# Exploring a minibinder's interface with a Helicobacter DUF5675 protein

The target is a DUF5675 domain-containing protein from Helicobacter.

Target sequence: MYKLLIQRTHISKLADAKGEKTTIGDATLLDSNNKVLFKYFSGENGSQSSDERGKDHRIMPRTYKLKWNFTKTAVAKNGYRNVRFDDYKELIEPKYHERYTKWGFKNVGLLLYTPMLPSFESRCIFIHIMNTGKDVEGCIGLGKGKNDMGIVDSTSAIAEFYDFVKKHGVENFEVQINEVRSSAPAGL

Starting minibinder: SDEELAAEVKAELAKVGDDPDERLDVYRKAAKALGIKLDALAKDFALNYGDDDDVDNFLLMVRQLAR

Here is the predicted structure of the unmutated complex.
């Protein structure tokens, strides 16, 4: 079991063009022996954790599973954008095939889900290309760098991660998200 | 000015639509006009599905990386 371990570290110092901040973290891909394979920075919306749909909220800190799904969302360059239906139809549940054939969702992305909260999947939370909080409501970005506004070099990070997941089988991956290490609850 | 550059970039993006390679050329030119070689950032914005705030956000991020 491979693990993408996301440790949220801080909220960005500066807001983006829409006035939104970014949750920045350390995202480490580990093999089954906890060997570090890749190091990234994660990006999420800068607001609170929530299970609510349609809010600019980052997702609740849990361990999630991944699956491929059709989407319009910006994804890794080449091989995951404007995909052929036949290349992915066997990897994607038939109930989602209309996203491609009827709704024109010609890209493929990594969708987060958990059996512990079946309704979570309907939020359509993907790992995809991102720079700052305005780019996402609850979705997650990966980047090879960061600054005071968000993450950078997300295209290269997402392409590398997507290629690795495709090579090793999406079912062999977990995404563990740990909340910002808050100060001890001295004010409880 | 950043405002003039933003308007020019928005106009050029409207001409090319959502072709990733043409969008990349637009963002590369904008970064180069600012004297900054930020190919990685240009690739991110070229692939991101755009709204009007994306160009302003790009210019903000370019200024952050130039520090």
């Amino acid at each position: 079991m491979y693990k993408l371990l996301i440790q949220r570290t801080h909220i960005s110092k500066l807001a983006d063009a829409k006035g939104e901040k970014t949750t920045i973290g350390d995202a480490t891909l580990l093999d089954s022996n906890n060997k570090v394979l890749f190091k990234y920075f994660s990006g999420e919306n800068g607001s609170q954790s929530s299970d609510e749909r349609g809010k600019d909220h980052r997702i609740m800190p849990r361990t999630y599973k991944l699956k491929w799904n059709f989407t319009k969302t910006a994804v890794a360059k080449n091989g995951y954008r404007n995909v052929r239906f036949d290349d992915y139809k066997e990897l994607i549940e038939p109930k989602y095939h209309e996203r491609y054939t009827k709704w024109g969702f010609k890209n493929v992305g990594l969708l987060l889900y958990t059996p512990m909260l079946p309704s979570f999947e309907s939020r359509c939370i993907f790992i995809h290309i991102m720079n700052t909080g305005k780019d996402v409501e609850g979705c997650i970005g990966l980047g090879k760098g960061k600054n005071d506004m968000g993450i950078v070099d997300s295209t290269s990070a997402i392409a590398e991660f997507y290629d690795f997941v495709k090579k090793h089988g999406v079912e062999n991956f977990e995404v563990q998200i740990n909340e910002v290490r808050s100060s001890a609850p001295a004010g409880l | 000015s950043d405002e003039e550059l933003a308007a020019e970039v928005k106009a050029e993006l409207a001409k090319v639509g959502d072709d990733p390679d043409e969008r990349l050329d637009v963002y590369r030119k904008a970064a180069k006009a600012l004297g900054i070689k930020l190919d990685a950032l240009a690739k991110d914005f070229a692939l991101n599905y755009g709204d009007d705030d994306d160009v302003d956000n790009f210019l903000l991020m370019v200024r952050q990386l130039a520090r």

None of these binders has been made or assayed, so every structure and outcome below is a computed prediction.

## Helix 3 and its flanking loops

The first step is Y49P, in the binder loop after helix 3. The starting design cannot be placed reliably on the target, so Y49 has no assignable partners. The way I see it, Y49P is a predicted gain for binding, and this variant becomes the incumbent, the design to beat. P49 makes no lasting target contact, so proline may act indirectly by stiffening the loop.

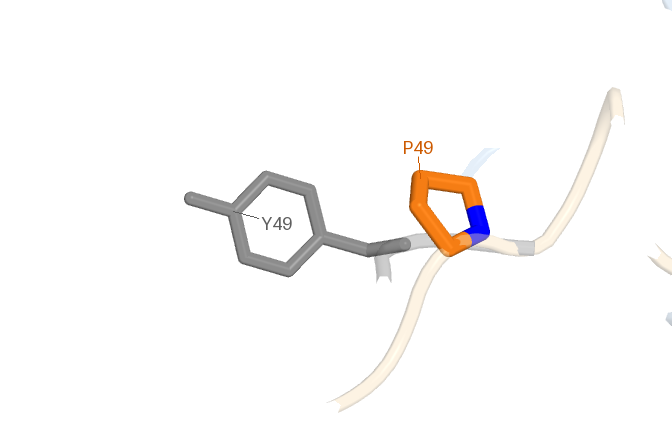
Y49P, with the old side chain gray and the new one orange; target residues, blue in these close-ups, are too distant to appear here. Throughout, dashed lines are the polar contacts of just the one model drawn; a bond that most other predictions lack is treated as absent in the text.

Next comes D44Q, in helix 3. D44 lies against target I129, N131, D153 and S154, and hydrogen-bonds to N131, T155 and the backbone from D153 to T155. The computed verdict is severely detrimental. The variant has no dependable binding position. Although glutamine removes a negative charge close to target D153, the short carboxylate's hydrogen bonds probably outweigh that repulsion.

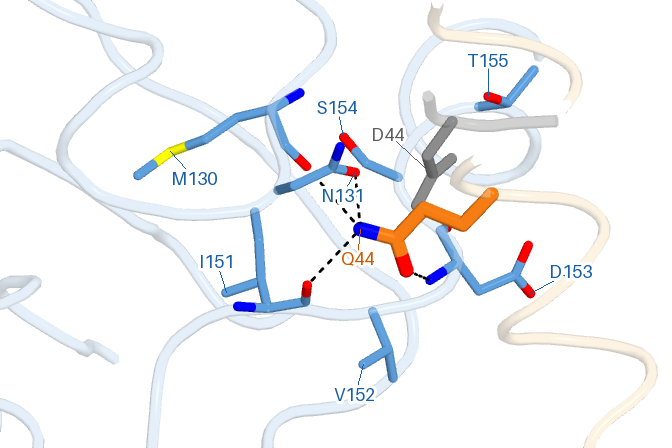
D44Q beside target M130, N131 and I151 through T155.

L38D changes a binder loop residue with no regular target partner. Judged against the incumbent, the variant's predicted hold is firmer, and L38D joins Y49P. D38 also stays off the target, but binder L41 now meets target V152 and binder L47 meets target R81 and I129, while binder Q64 leaves target L14. Aspartate may help seat the nearby helix 3.

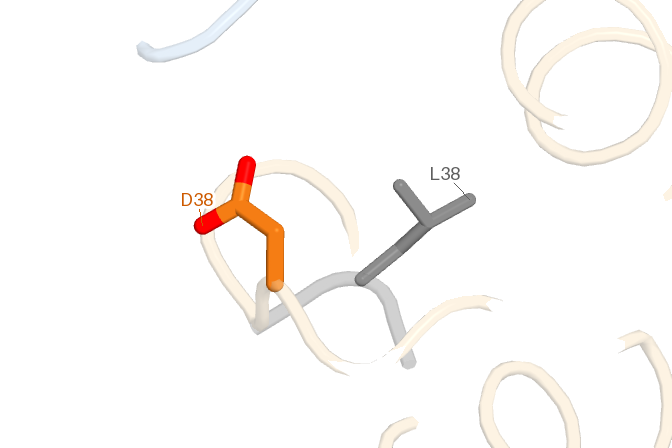
L38D, with no target residue near enough to draw.

F45V shrinks a helix 3 side chain that rests on target N131. Per the model, binding moves neither up nor down, so F45 stays. Valine only grazes N131. Binder M61 trades target N131 for N147, and binder L41 loses target V152. The aromatic ring seems dispensable when valine stands in for it.

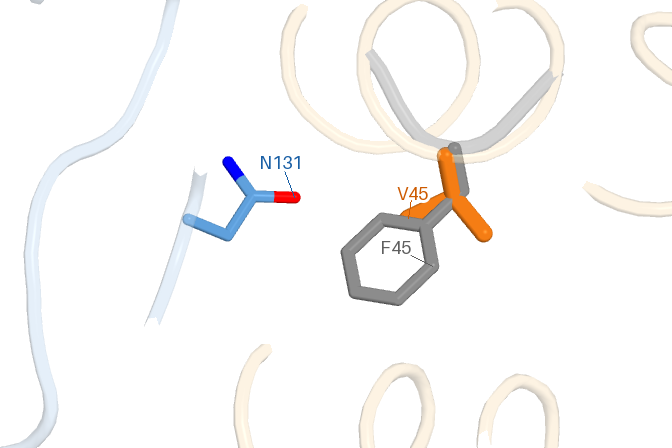
F45V beside target N131.

## The faces of helices 3 and 4

L60E alters a helix 4 leucine lying against target A17 and M149. With L60E in place, the target is predicted to be engaged far worse than by the incumbent. E60 retains only M149, and binder N57 stops packing against target A17. New contacts from binder D53 and Q64 do not compensate. A charged group probably suits this nonpolar patch poorly.

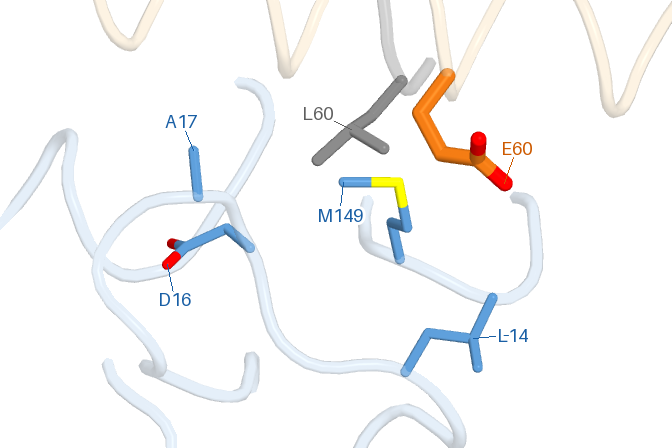
L60E among target L14, D16, A17 and M149.

L47A trims the helix 3 leucine that touches target R81, I129 and T155. I read L47A as a large predicted loss for binding. Alanine keeps no steady contact, and the binder adopts a different pose. The leucine's nonpolar bulk likely helps fix the orientation of the helix.

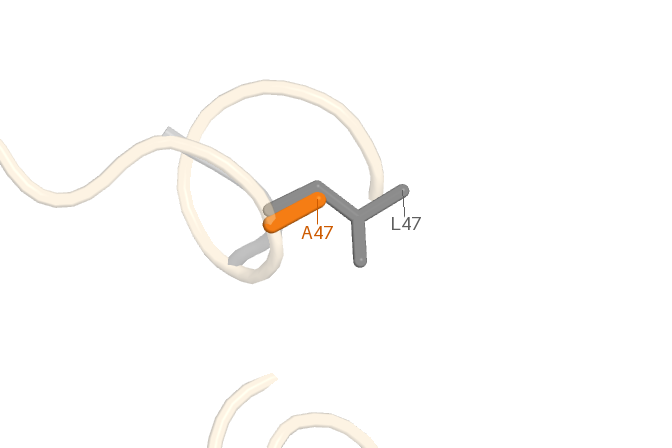
L47A, with the old binder overlaid on the variant's pose and no target residue in drawing range.

F45E returns to the phenylalanine resting on target N131. The modelled verdict is strongly detrimental. No convincing complex emerges. Since valine is tolerated here, the likely problem is putting a charge where the binder needs a nonpolar side chain.

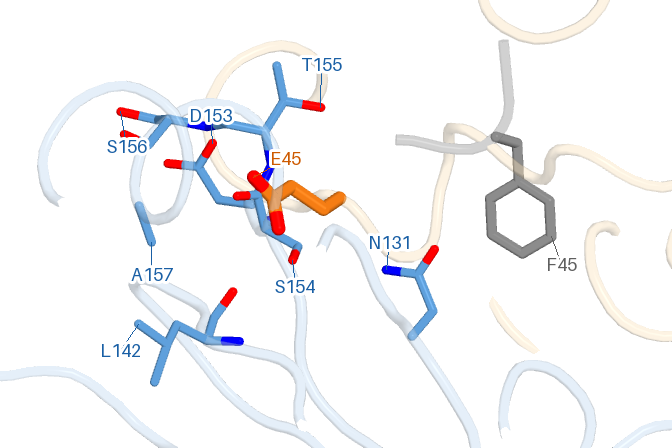
F45E overlaid on the earlier pose, with target N131, L142 and D153 through A157.

N57L replaces a helix 4 asparagine that touches target A17 and K134 and hydrogen-bonds to T132 and the A17 backbone. Judged against the incumbent, the expected hold is much looser. The variant cannot be positioned with confidence. Leucine is similar in size but cannot form the amide's hydrogen bonds, which suggests that filling the space is not enough.

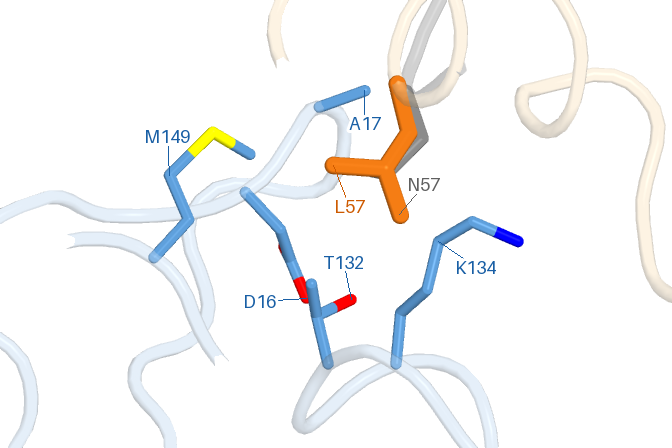
N57L overlaid on the earlier pose, with target D16, A17, T132, K134 and M149.

L41W enlarges the helix 3 residue that meets target V152. Per the model, binding moves sharply downward. Tryptophan still touches V152, and binder N48 and L60 gain contacts, but binder D44 loses target N131 and its own backbone hydrogen bond to target T155. The bulky ring may push that polar network out of alignment.

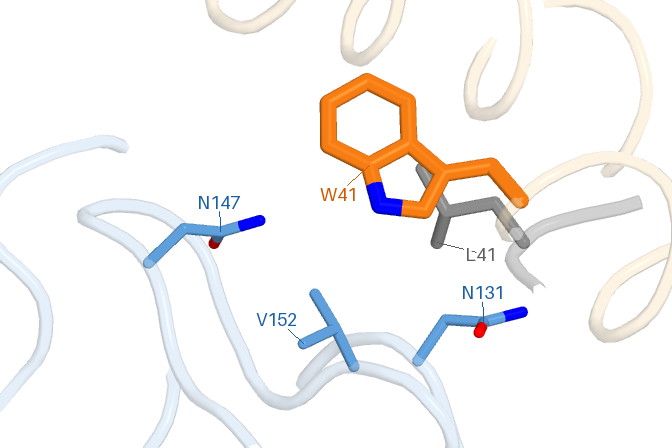
L41W beside target N131, N147 and V152.

## Outlying positions and the end of helix 3

D18F changes a binder loop residue that has no consistent target contact. With D18F in place, the modelled target is engaged worse than by the incumbent. F18 reaches target Y96, and its backbone hydrogen-bonds to target W103. Meanwhile, binder L47 loses target R81 and binder D53 loses target K134. The new foothold may come at the expense of the existing interface.

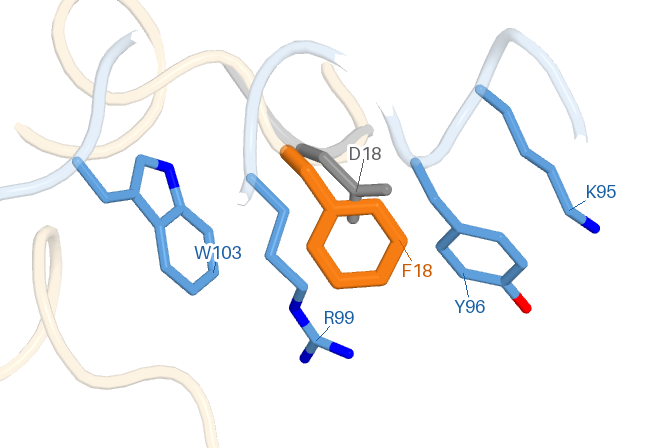
D18F, with the old binder overlaid on the variant's pose near target K95, Y96, R99 and W103.

L47Q revisits the leucine against target R81, I129 and T155. As I see it, this is a heavy predicted loss for binding. Glutamine hydrogen-bonds to R81 but gives up the packing, and the backbone bond from binder D44 to target T155 disappears. Together with L47A, this suggests that the position needs both bulk and nonpolar character.

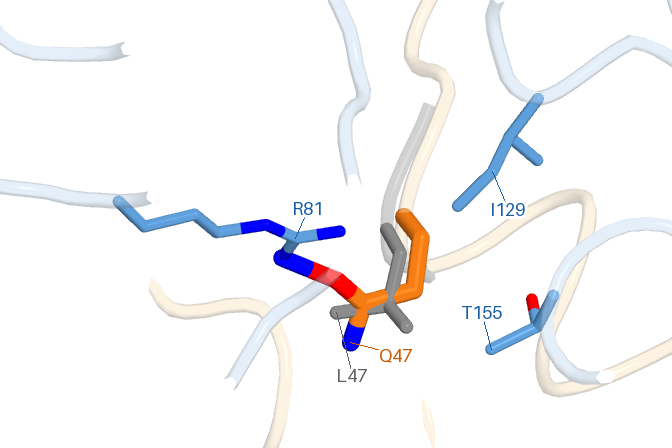
L47Q among target R81, I129 and T155.

D21Q neutralizes a helix 2 residue with no steady target partner in the incumbent. The predicted verdict is detrimental. Q21 finds no partner either, although binder R67 gains a salt bridge with target D148. The contacts do not explain the decline.

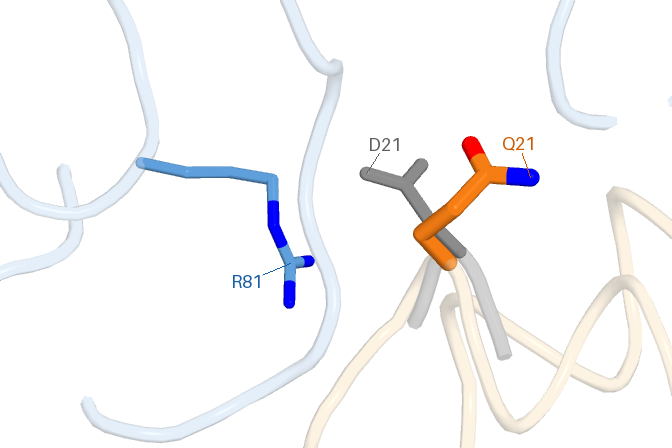
D21Q near target R81.

N48T alters the loop just after helix 3, where N48 rests against target I129 and hydrogen-bonds to its backbone. Compared with the incumbent, the variant's computed hold is looser. Threonine merely brushes I129, and binder D51 loses its salt bridge with target K18. The shorter, branched side chain probably cannot reach the backbone as the amide does.

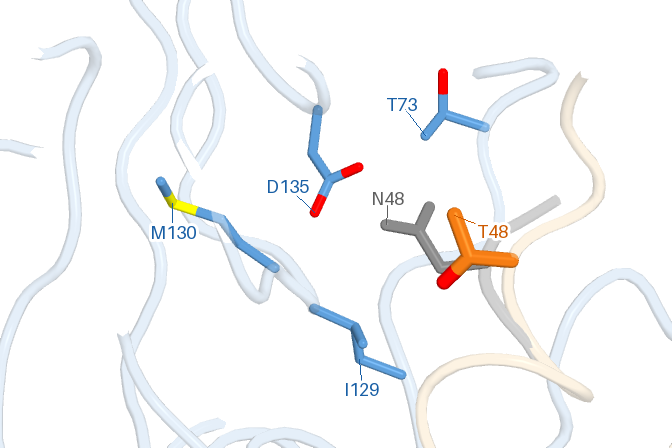
N48T among target T73, I129, M130 and D135.

## Along helix 4 and across to helix 3

D53H replaces a helix 4 aspartate that touches target K134. Per the model, binding moves upward, and D53H is carried forward with Y49P and L38D. Histidine keeps K134 and adds target A17 and K18. An acid might seem the natural partner for lysines, but their long hydrocarbon stems also offer a packing surface, which the ring may use better.

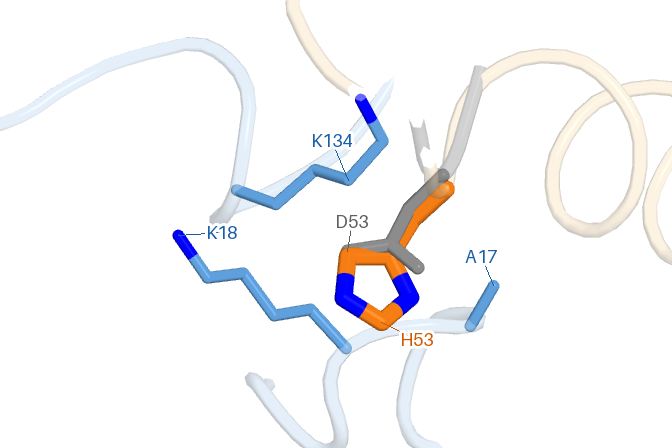
D53H beside target A17, K18 and K134.

Q64K, farther along helix 4, changes a glutamine lying against target N147 and M149. With Q64K in place, predicted engagement is far worse than with the incumbent. Lysine makes no lasting contact, and binder N57 loses its packing against target A17 and its hydrogen bond to T132. The longer, charged side chain may fit poorly and unsettle the helix.

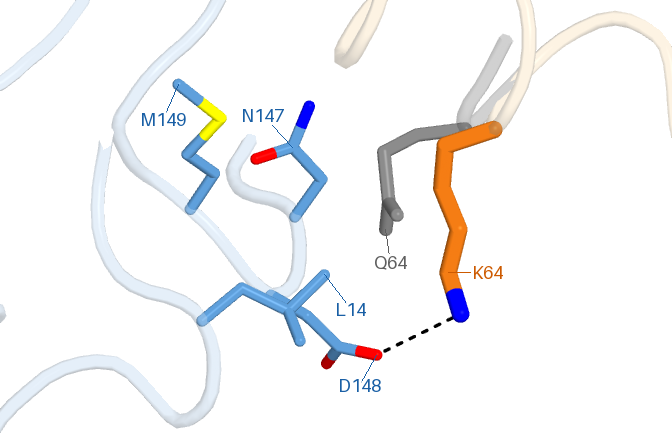
Q64K among target L14, N147, D148 and M149.

M61S shortens the helix 4 methionine that sits against target N131, T132 and M149. To my eye, M61S is a major predicted loss for binding. Serine only skims target N147 and M149. Binder D44 loses its hydrogen bond to target N131, although binder Q64 gains one to the target D148 backbone. Serine probably leaves too much space unfilled.

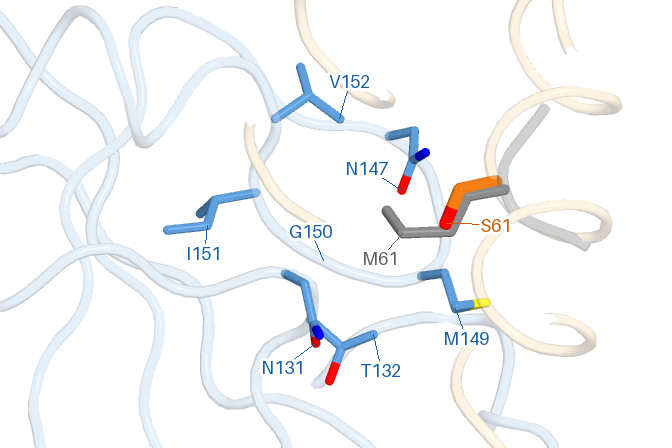
M61S among target N131, T132, N147 and M149 through V152.

M61Y offers an aromatic replacement for the same methionine, with its contacts to target N131, T132 and M149. The computed verdict is markedly detrimental. Tyrosine keeps those partners, adds target N147 and V152, and hydrogen-bonds to the backbones of N131 and I151. Yet binder D44 loses target N131, and binder D51 loses its salt bridge with target K134. The rigid ring may make local contacts while displacing more valuable ones.

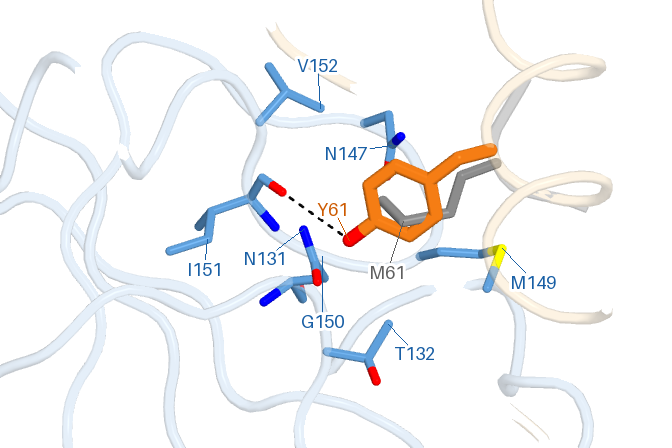
M61Y among target N131, T132, N147 and M149 through V152.

D44H replaces the helix 3 aspartate that hydrogen-bonds to target N131, T155 and the backbone from D153 to T155. Judged against the incumbent, the predicted hold is far looser. As with glutamine, no reliable pose results. The compact carboxylate seems especially suited to accepting hydrogen bonds at the start of this target helix.

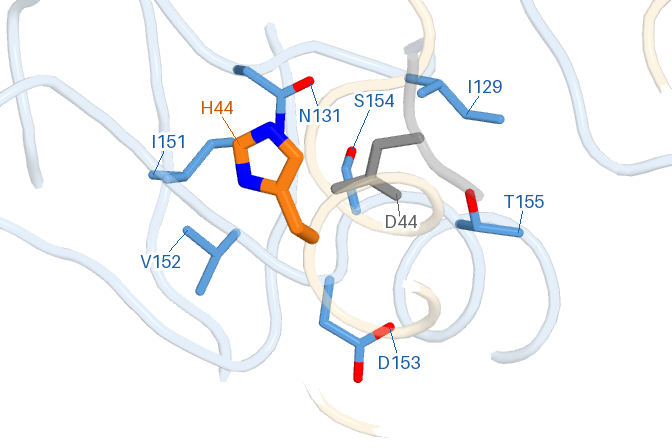
D44H overlaid on the earlier pose, with target I129, N131 and I151 through T155.

## The interface as a whole

The best design combines L38D+Y49P+D53H. It is predicted to bind far better than the starting design, with a confidently modelled interface.

Final sequence: SDEELAAEVKAELAKVGDDPDERLDVYRKAAKALGIKDDALAKDFALNPGDDHDVDNFLLMVRQLAR

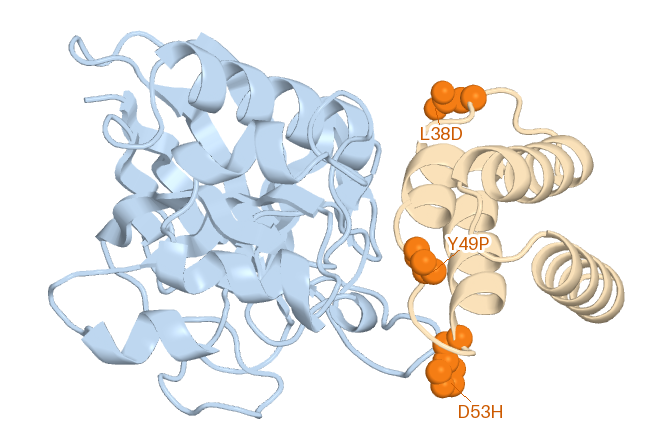
The final complex, with the target pale blue, the binder pale orange and side chains that differ from the start as orange spheres.

The predictions favor an interface carried by binder helices 3 and 4. Its polar anchors are an aspartate at 44, against target N131 and D153 through T155, and asparagines at 48 and 57, which reach the target backbone at I129 and A17. Around them, the preference is for medium-sized nonpolar side chains: leucines at binder 41, 47 and 60, and methionine at 61. Binder position 45 accepts phenylalanine or valine.

Toward the edges, the predictions favor histidine at binder 53, against target K18 and K134, and glutamine at 64. They also favor keeping binder D21, which forms a salt bridge with target K77 in the final model. Aspartate at binder 38 and proline at 49 appear to help without steady target contact.

The modelled results argue against glutamate at binder 45 or 60, lysine at 64, small side chains at 47 or 61, and large rings at 41 or 61. They also discourage trading the packing at 47 or the hydrogen bonds at 44 and 57 for new contacts, which repeatedly fail to make up for those displaced.